The starting design is a minibinder of 86 residues, modelled against a PilT domain-containing protein from Glycocaulis alkaliphilus.

Target sequence: MLDASVAIAWVLPSQSTPATQKLLAQSDEYELAAPYIFGWEVGNQFVRFSRRGLIYQDALDGLDALGIRYFAPASIDDTLASGQGALAANLSLFDFAYLSLAVTLDAPLASRDAGLLAACEALGAPFIDLR

Starting binder sequence: GVRRVKVPAEDDDGRPRLVAVEVDEDISEDDLNRFFAAAAVEYQRRRLERLEAELAADPGDEELARRVRKTAFILRRARQFQEQLA

Backbone model:
């Protein structure tokens, strides 16, 4: 299960670290998944970086090459109802979308976000720390 | 003394695996990252050559074409990372 921060590190050379490159080199050994909110988060960063010289279509082509499977919420009502779970986990609704999908898929959450990683650790959910 | 580190390689069946190699136990983290980057570039370069040859033999295979594009992307990023460490 893929957090936006990891995808950004893979697509934008300026965001590369040894940890993100090691995981990218092995990406054929696992399937990549993300919730639909990922698109808004990553797209927003691609727009911001495109104002500073990134070619937006090149970023999209890189993301597409990764073969990420996206999971939509069933409805806006299901999205809003999930807020009770976010409160219980002491997470933002955006972060809870990642955590809840990772649990549903029985997959580890790969992230560079300290808050999300701390929530995974506190709940005993498997994670891959790419900071 | 020696230290064992894992780098990407292909097994006997041509599938990606992490292979242990021995390096000086006192290797710096920077030199270790450069070593991994070089190994990753070489692995992805050979993998891309093989996949391109397979695609040339079956150019209508959409899944193979996708694997070629993914491997090319990973190789390009691995080379850029190697340059950043130089």
């Amino acid at each position: 299960m893929l957090d936006a921060s990891v995808a950004i590190a893979w697509v934008l050379p300026s965001q590369s670290t040894p940890a993100t490159q090691k995981l990218l080199a092995q990406s054929d050994e696992y399937e990549l998944a993300a919730p639909y909110i990922f698109g808004w988060e990553v797209g927003n960063q691609f727009v911001r970086f495109s104002r500073r010289g990134l070619i937006y279509q090149d970023a999209l082509d890189g993301l597409d090459a990764l073969g990420i499977r996206y999971f939509a919420p069933a409805s806006i009502d299901d999205t809003l109802a999930s807020g009770q779970g976010a409160l219980a986990a002491n997470l933002s609704l955006f972060d809870f979308a990642y955590l809840s999908l990772a649990v549903t898929l029985d997959a580890p959450l790969a992230s560079r976000d300290a808050g999300l990683l701390a929530a995974c650790e506190a709940l005993g959910a498997p994670f891959i720390d790419l900071r | 003394g020696v230290r064992r580190v894992k780098v990407p390689a292909e097994d006997d069946d041509g599938r990606p695996r992490l292979v242990a190699v021995e390096v000086d136990e006192d290797i710096s983290e920077d030199d270790l990252n450069r070593f991994f980057a070089a190994a990753a570039v070489e692995y992805q370069r050979r993998r891309l050559e093989r996949l391109e040859a397979e695609l040339a033999a079956d150019p209508g295979d959409e899944e193979l074409a996708r694997r070629v594009r993914k491997t090319a992307f990973i190789l390009r990023r691995a080379r850029q990372f190697q340059e950043q460490l130089a």

The binder's helix 2 lies across a largely helical target surface, with F73 against target V11, G62, A65 and L66, and F81 against target S16, T17, P18 and Q21. Helix 1 runs from target P18 to D28, which forms salt bridges with binder R47 and K70. Strand 2 meets target Q26 and E29. All structures and outcomes here are computed predictions, untested by experiment.

## Tyrosine at 73

Binder F73 rests on a nonpolar target patch of V11, G62, A65 and L66. What does F73->Y do?

Result: Predicted binding is weaker, and the model cannot place the variant reliably. The added hydroxyl may be hard to accommodate against nonpolar atoms.

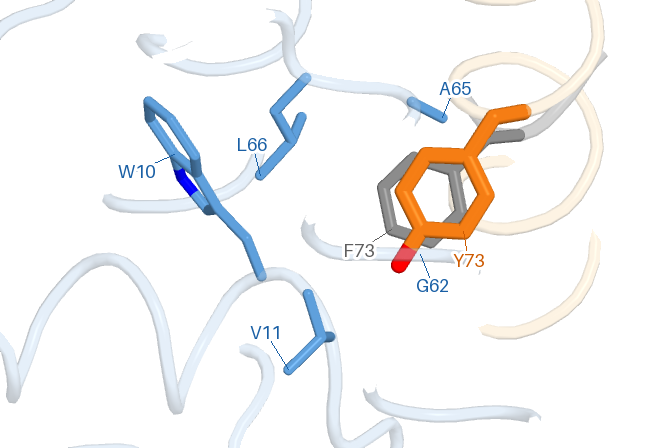
F73->Y near target V11, G62, A65 and L66, with the old side chain gray, the new one orange and target residues blue. In every panel, a dashed line is a polar contact in that particular model; the text follows the consensus of the predictions, so the two can differ.

## Alanine at 70

In helix 2, K70 pairs with target D28 and lies against A65 and L66. How does K70->A fare?

Result: The variant is more likely to bind, by the model, and becomes the running best. A70 touches target A65, binder R66 gains a hydrogen bond to that residue's backbone, and binder I74 reaches target L66. These gains may offset the lost salt bridge.

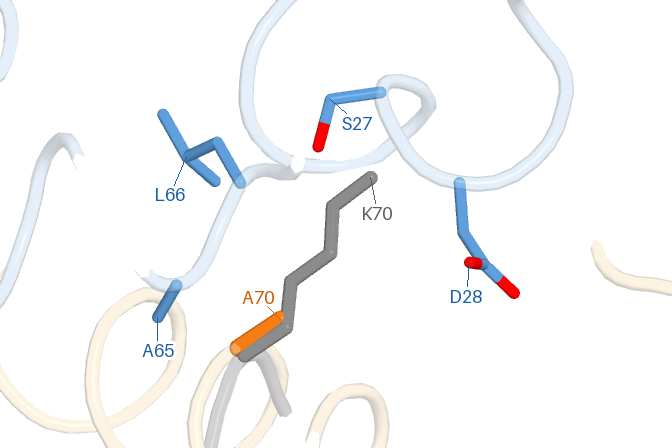
K70->A beside target D28, A65 and L66.

## Lysine at 44, valine at 74

Q44 in helix 1 hydrogen-bonds to the target's A25 backbone, while I74 in helix 2 contacts target L24 and L66. What follows from Q44->K with I74->V?

Result: Predicted binding is stronger, and both swaps enter the running best. K44 keeps the hydrogen bond, leans on target A25 and forms a salt bridge with D28. V74 retains only target L24. The charge pair plausibly helps, but neither swap can be credited alone.

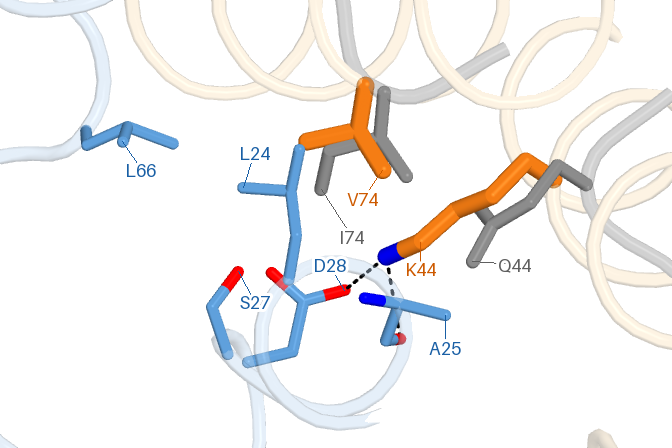
Q44->K and I74->V with target L24, A25, D28 and L66.

## Tyrosine at 80

Q80 in helix 2 only grazes target P13. What happens with Q80->Y?

Result: The model rates binding as less likely. Y80 contacts target P13 and Y56, but binder Q84 loses its hydrogen bond to the P13 backbone. The ring may displace a more useful interaction.

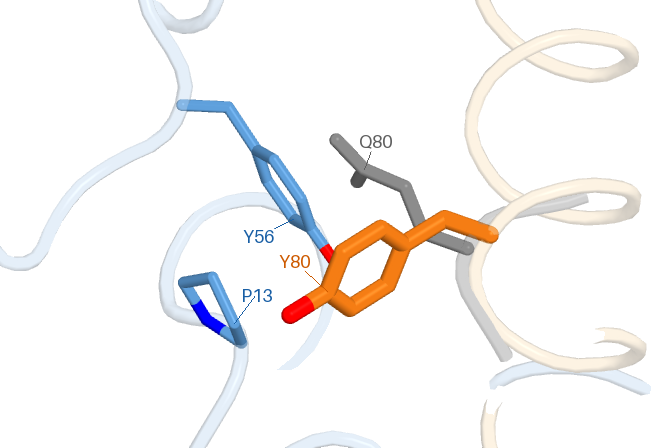
Q80->Y near target P13 and Y56.

## Glutamine at 73

In the running best, F73 sits against target G62 and L66. What is the effect of F73->Q?

Result: Predicted binding is much weaker, with no dependable placement on the target. A flexible, polar amide is probably a poor substitute for a flat hydrophobic ring here.

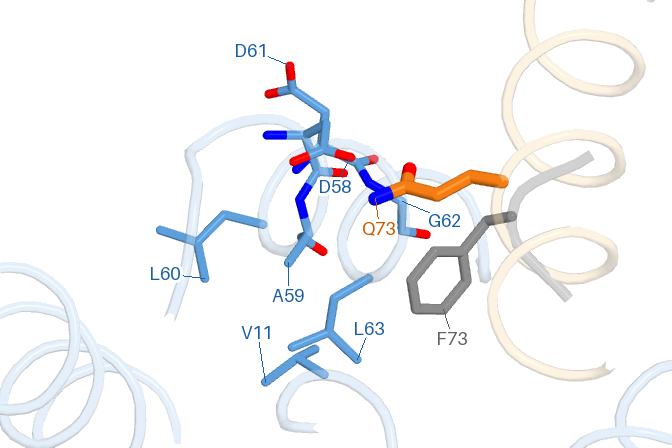
F73->Q laid onto the earlier design's pose, near target V11, G62 and L63.

## Proline at 44

Binder K44 engages target A25 and D28. Where does K44->P lead?

Result: Binding becomes far less likely, by the model. P44 makes no lasting target contact, and binder N33 leaves target P18, although binder P8 and F36 gain contacts. Proline removes the charge and probably distorts helix 1.

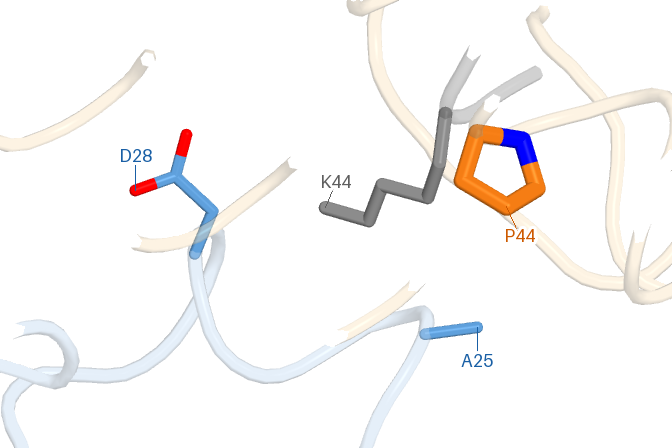
K44->P beside target A25 and D28.

## Asparagine at 17, isoleucine at 36

R17 in strand 2 brushes target E29, and F36 in helix 1 brushes target K22. How do R17->N and F36->I perform together?

Result: The pair greatly weakens predicted binding. N17 still skims target E29, while I36 has no consistent contact. Losing a positive charge near an acid could hurt, as could isoleucine's branching close to the helix backbone, but the effects cannot be separated.

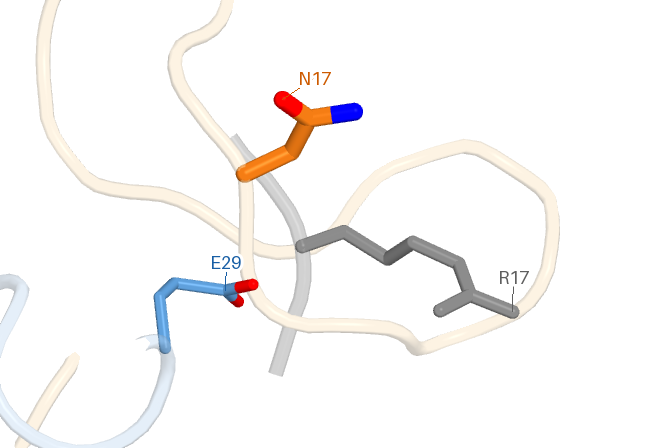
R17->N near target E29.

## Leucine at 8

P8 in strand 1 lightly touches target A25 and Q26. What does P8->L change?

Result: The variant is far less likely to bind, by the model. L8 settles against target Q26, which does not explain the drop. Proline's rigidity may help shape this strand.

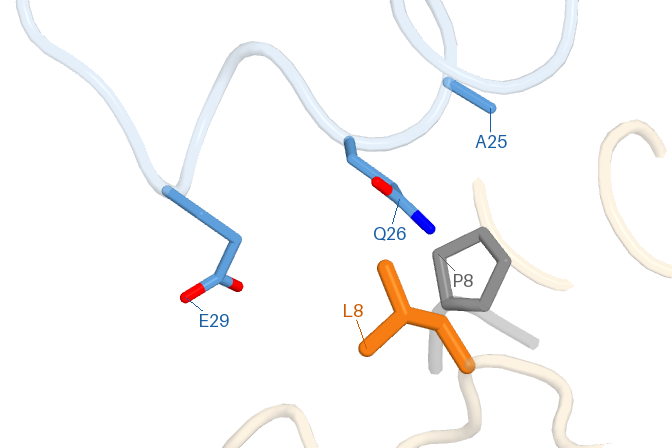
P8->L with target A25, Q26 and E29.

## Isoleucine at 73, phenylalanine at 84

F73 contacts target G62 and L66, and Q84, further along helix 2, hydrogen-bonds to the target's P13 backbone. What comes of F73->I with Q84->F?

Result: Predicted binding falls sharply, and the variant's position on the target is uncertain. Isoleucine lacks the flat ring, and phenylalanine's side chain cannot make the hydrogen bond. Either loss could be responsible.

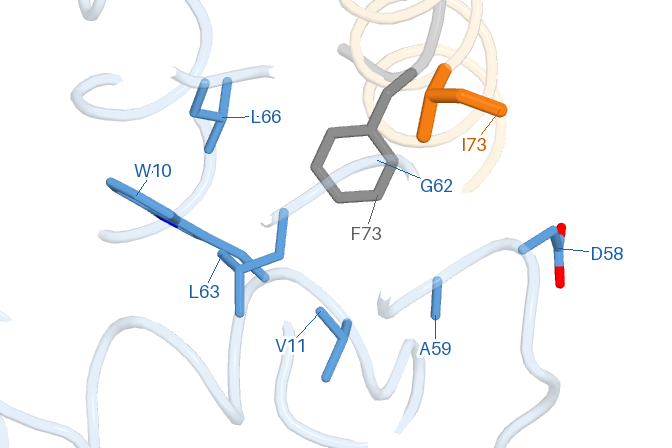
F73->I laid onto the earlier design's pose, near target V11, G62 and L66.

## Tyrosine at 36, phenylalanine at 78

Binder F36 just reaches target K22, and A78 in helix 2 just reaches target Q21. How does the model judge F36->Y with A78->F?

Result: It finds binding much less likely. Y36 lies against target K22, and F78 against target Q21, L24 and A25. The added bulk may crowd this target helix, though neither swap is isolated.

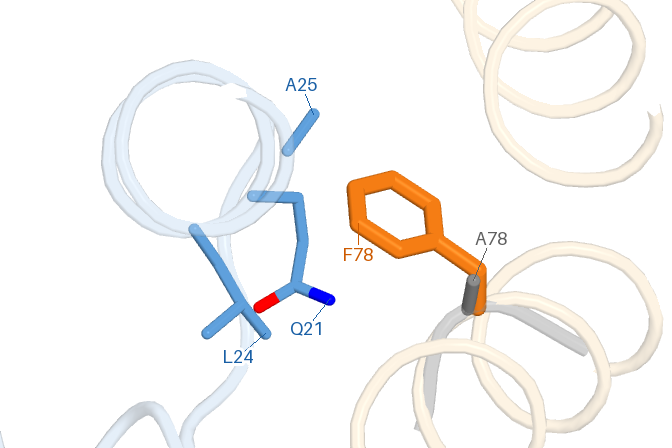
A78->F beside target Q21, L24 and A25.

## Lysine at 70

Binder A70 now touches target A65 and L66. What happens when A70->K restores the original residue?

Result: Predicted binding strengthens, giving a new running best. K70 keeps those contacts and hydrogen-bonds to the target's L66 backbone, while binder K44 trades its hydrogen bond from target A25 to S27. Since removing this lysine helped earlier, context seems to matter: with K44 paired to target D28, K70 may be free to take a better role.

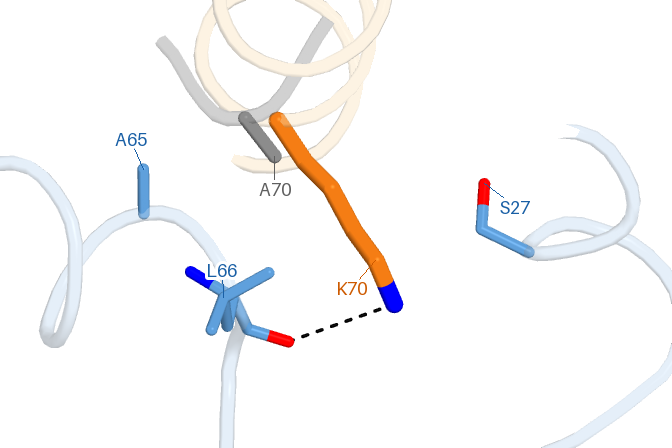
A70->K with target S27, A65 and L66.

## Tryptophan at 36

Binder F36 rests against target K22. How does F36->W compare?

Result: This variant is less likely to bind, by the model. W36 spreads over target Q21, K22 and A25, so lack of contact is not the explanation. The large ring may fit awkwardly against this partly polar surface.

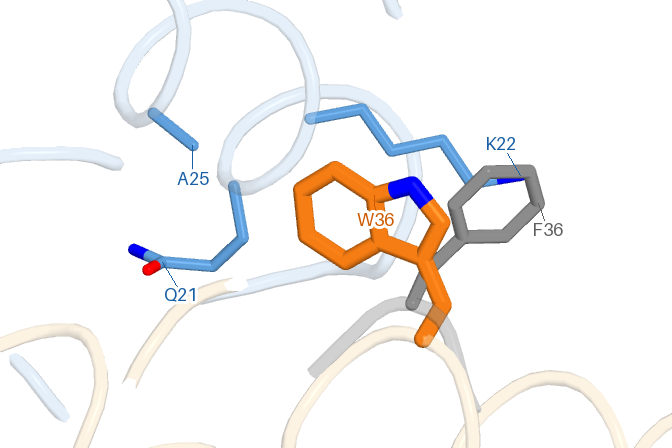
F36->W near target Q21, K22 and A25.

## Glutamine at 33

N33 in helix 1 sits against target P18. What is the outcome of N33->Q?

Result: Predicted binding is about the same, and the running best keeps N33. Q33 also touches target P18, suggesting that either amide length fits.

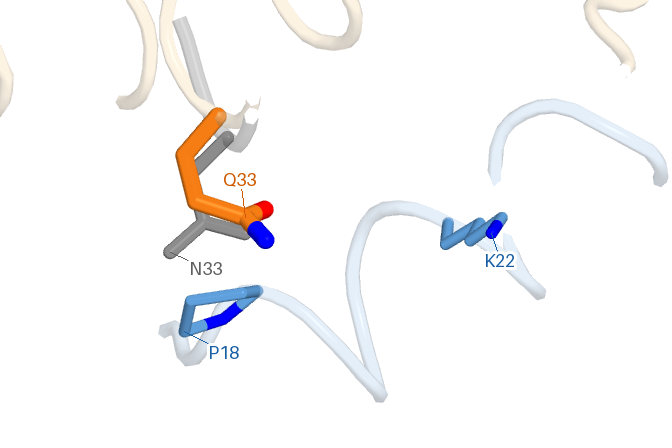
N33->Q beside target P18 and K22.

## Asparagine at 44

Binder K44 leans on target A25, hydrogen-bonds to S27 and pairs with D28. What does K44->N do?

Result: Predicted binding is far weaker. N44 only skims target A25, and binder K70 loses its hydrogen bond to target L66. Asparagine is uncharged and probably too short to replace lysine's polar contacts.

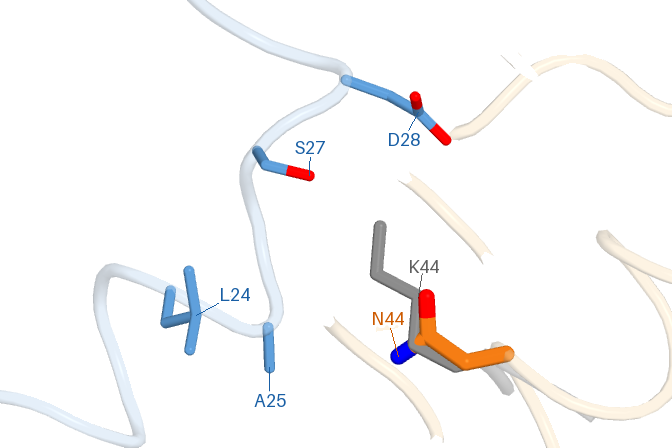
K44->N with target A25, S27 and D28.

## Leucine at 36

Binder F36 still lies against target K22. How does F36->L fare?

Result: The model finds binding more likely, and L36 joins the running best. It merely grazes target K22, while binder L18 gains contact with target E29. A smaller, helix-friendly side chain may let the binder settle more comfortably.

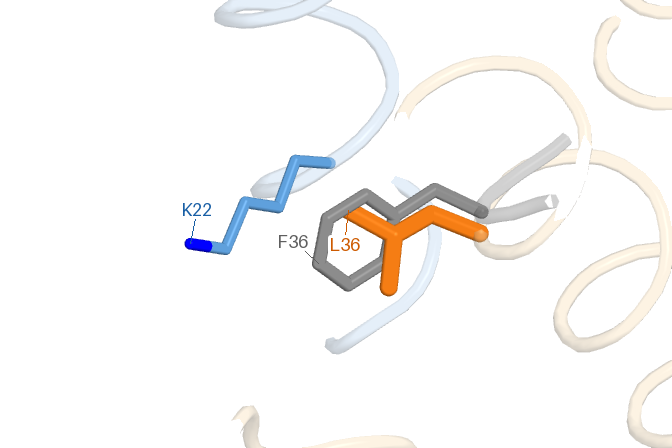
F36->L near target K22.

## Histidine at 44

Binder K44 continues to engage target A25, S27 and D28. What follows from K44->H?

Result: Predicted binding weakens. H44 keeps only target A25, and binder K70 shifts from target L66 to the S27 backbone. Shorter and mostly neutral, histidine seems unable to sustain the pairing with target D28.

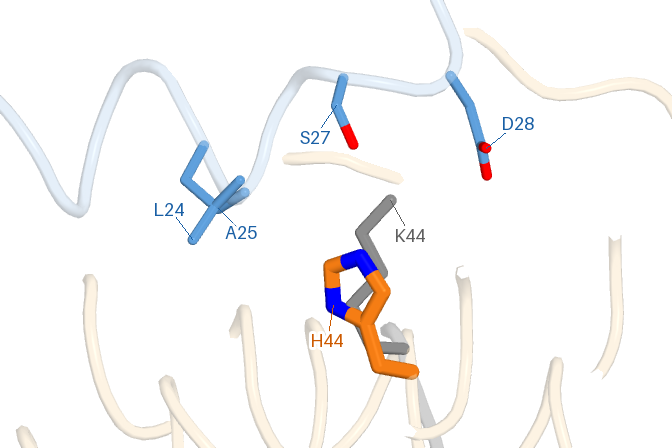
K44->H with target A25, S27 and D28.

## What the predictions favor

The overall best design carries F36->L, Q44->K and I74->V, with lysine back at 70. By the model, it is far more likely to bind than the start, and its interface is predicted with confidence.

Final binder sequence: GVRRVKVPAEDDDGRPRLVAVEVDEDISEDDLNRFLAAAAVEYKRRRLERLEAELAADPGDEELARRVRKTAFVLRRARQFQEQLA

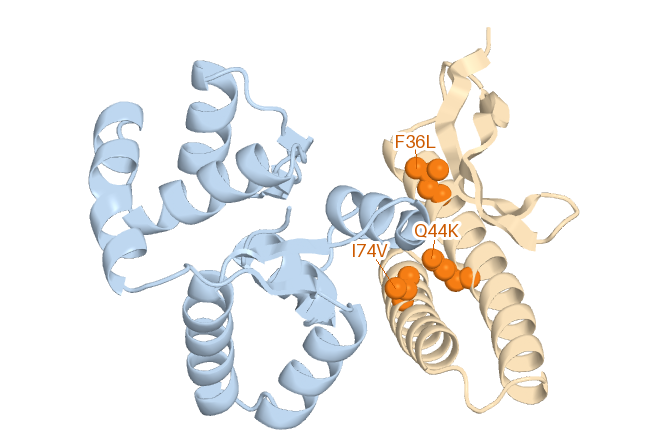
The final complex, with the target pale blue, the binder pale orange and side chains that differ from the start as orange spheres.

Along binder helix 2, the predictions favor phenylalanine at 73 against target G62, A65 and L66, with V74 on target L24 and F81 on the target's S16 to Q21 stretch. Binder R77 and Q84 hydrogen-bond to the target backbone around W10, V11 and P13, though R77 and F81 are never varied.

On helix 1, they favor a long, positive side chain at 44, joining binder R47 and Y43 around target D28. With K44 present, lysine is also preferred at 70, where it reaches target L66. Leucine does best at 36, either amide serves at 33, and strand 1 is better with proline than leucine at 8.

The predictions argue against polar replacements at binder position 73, shorter or helix-breaking residues at 44, and bulky rings such as W36 or Y80, whose extra contacts come with weaker predicted binding.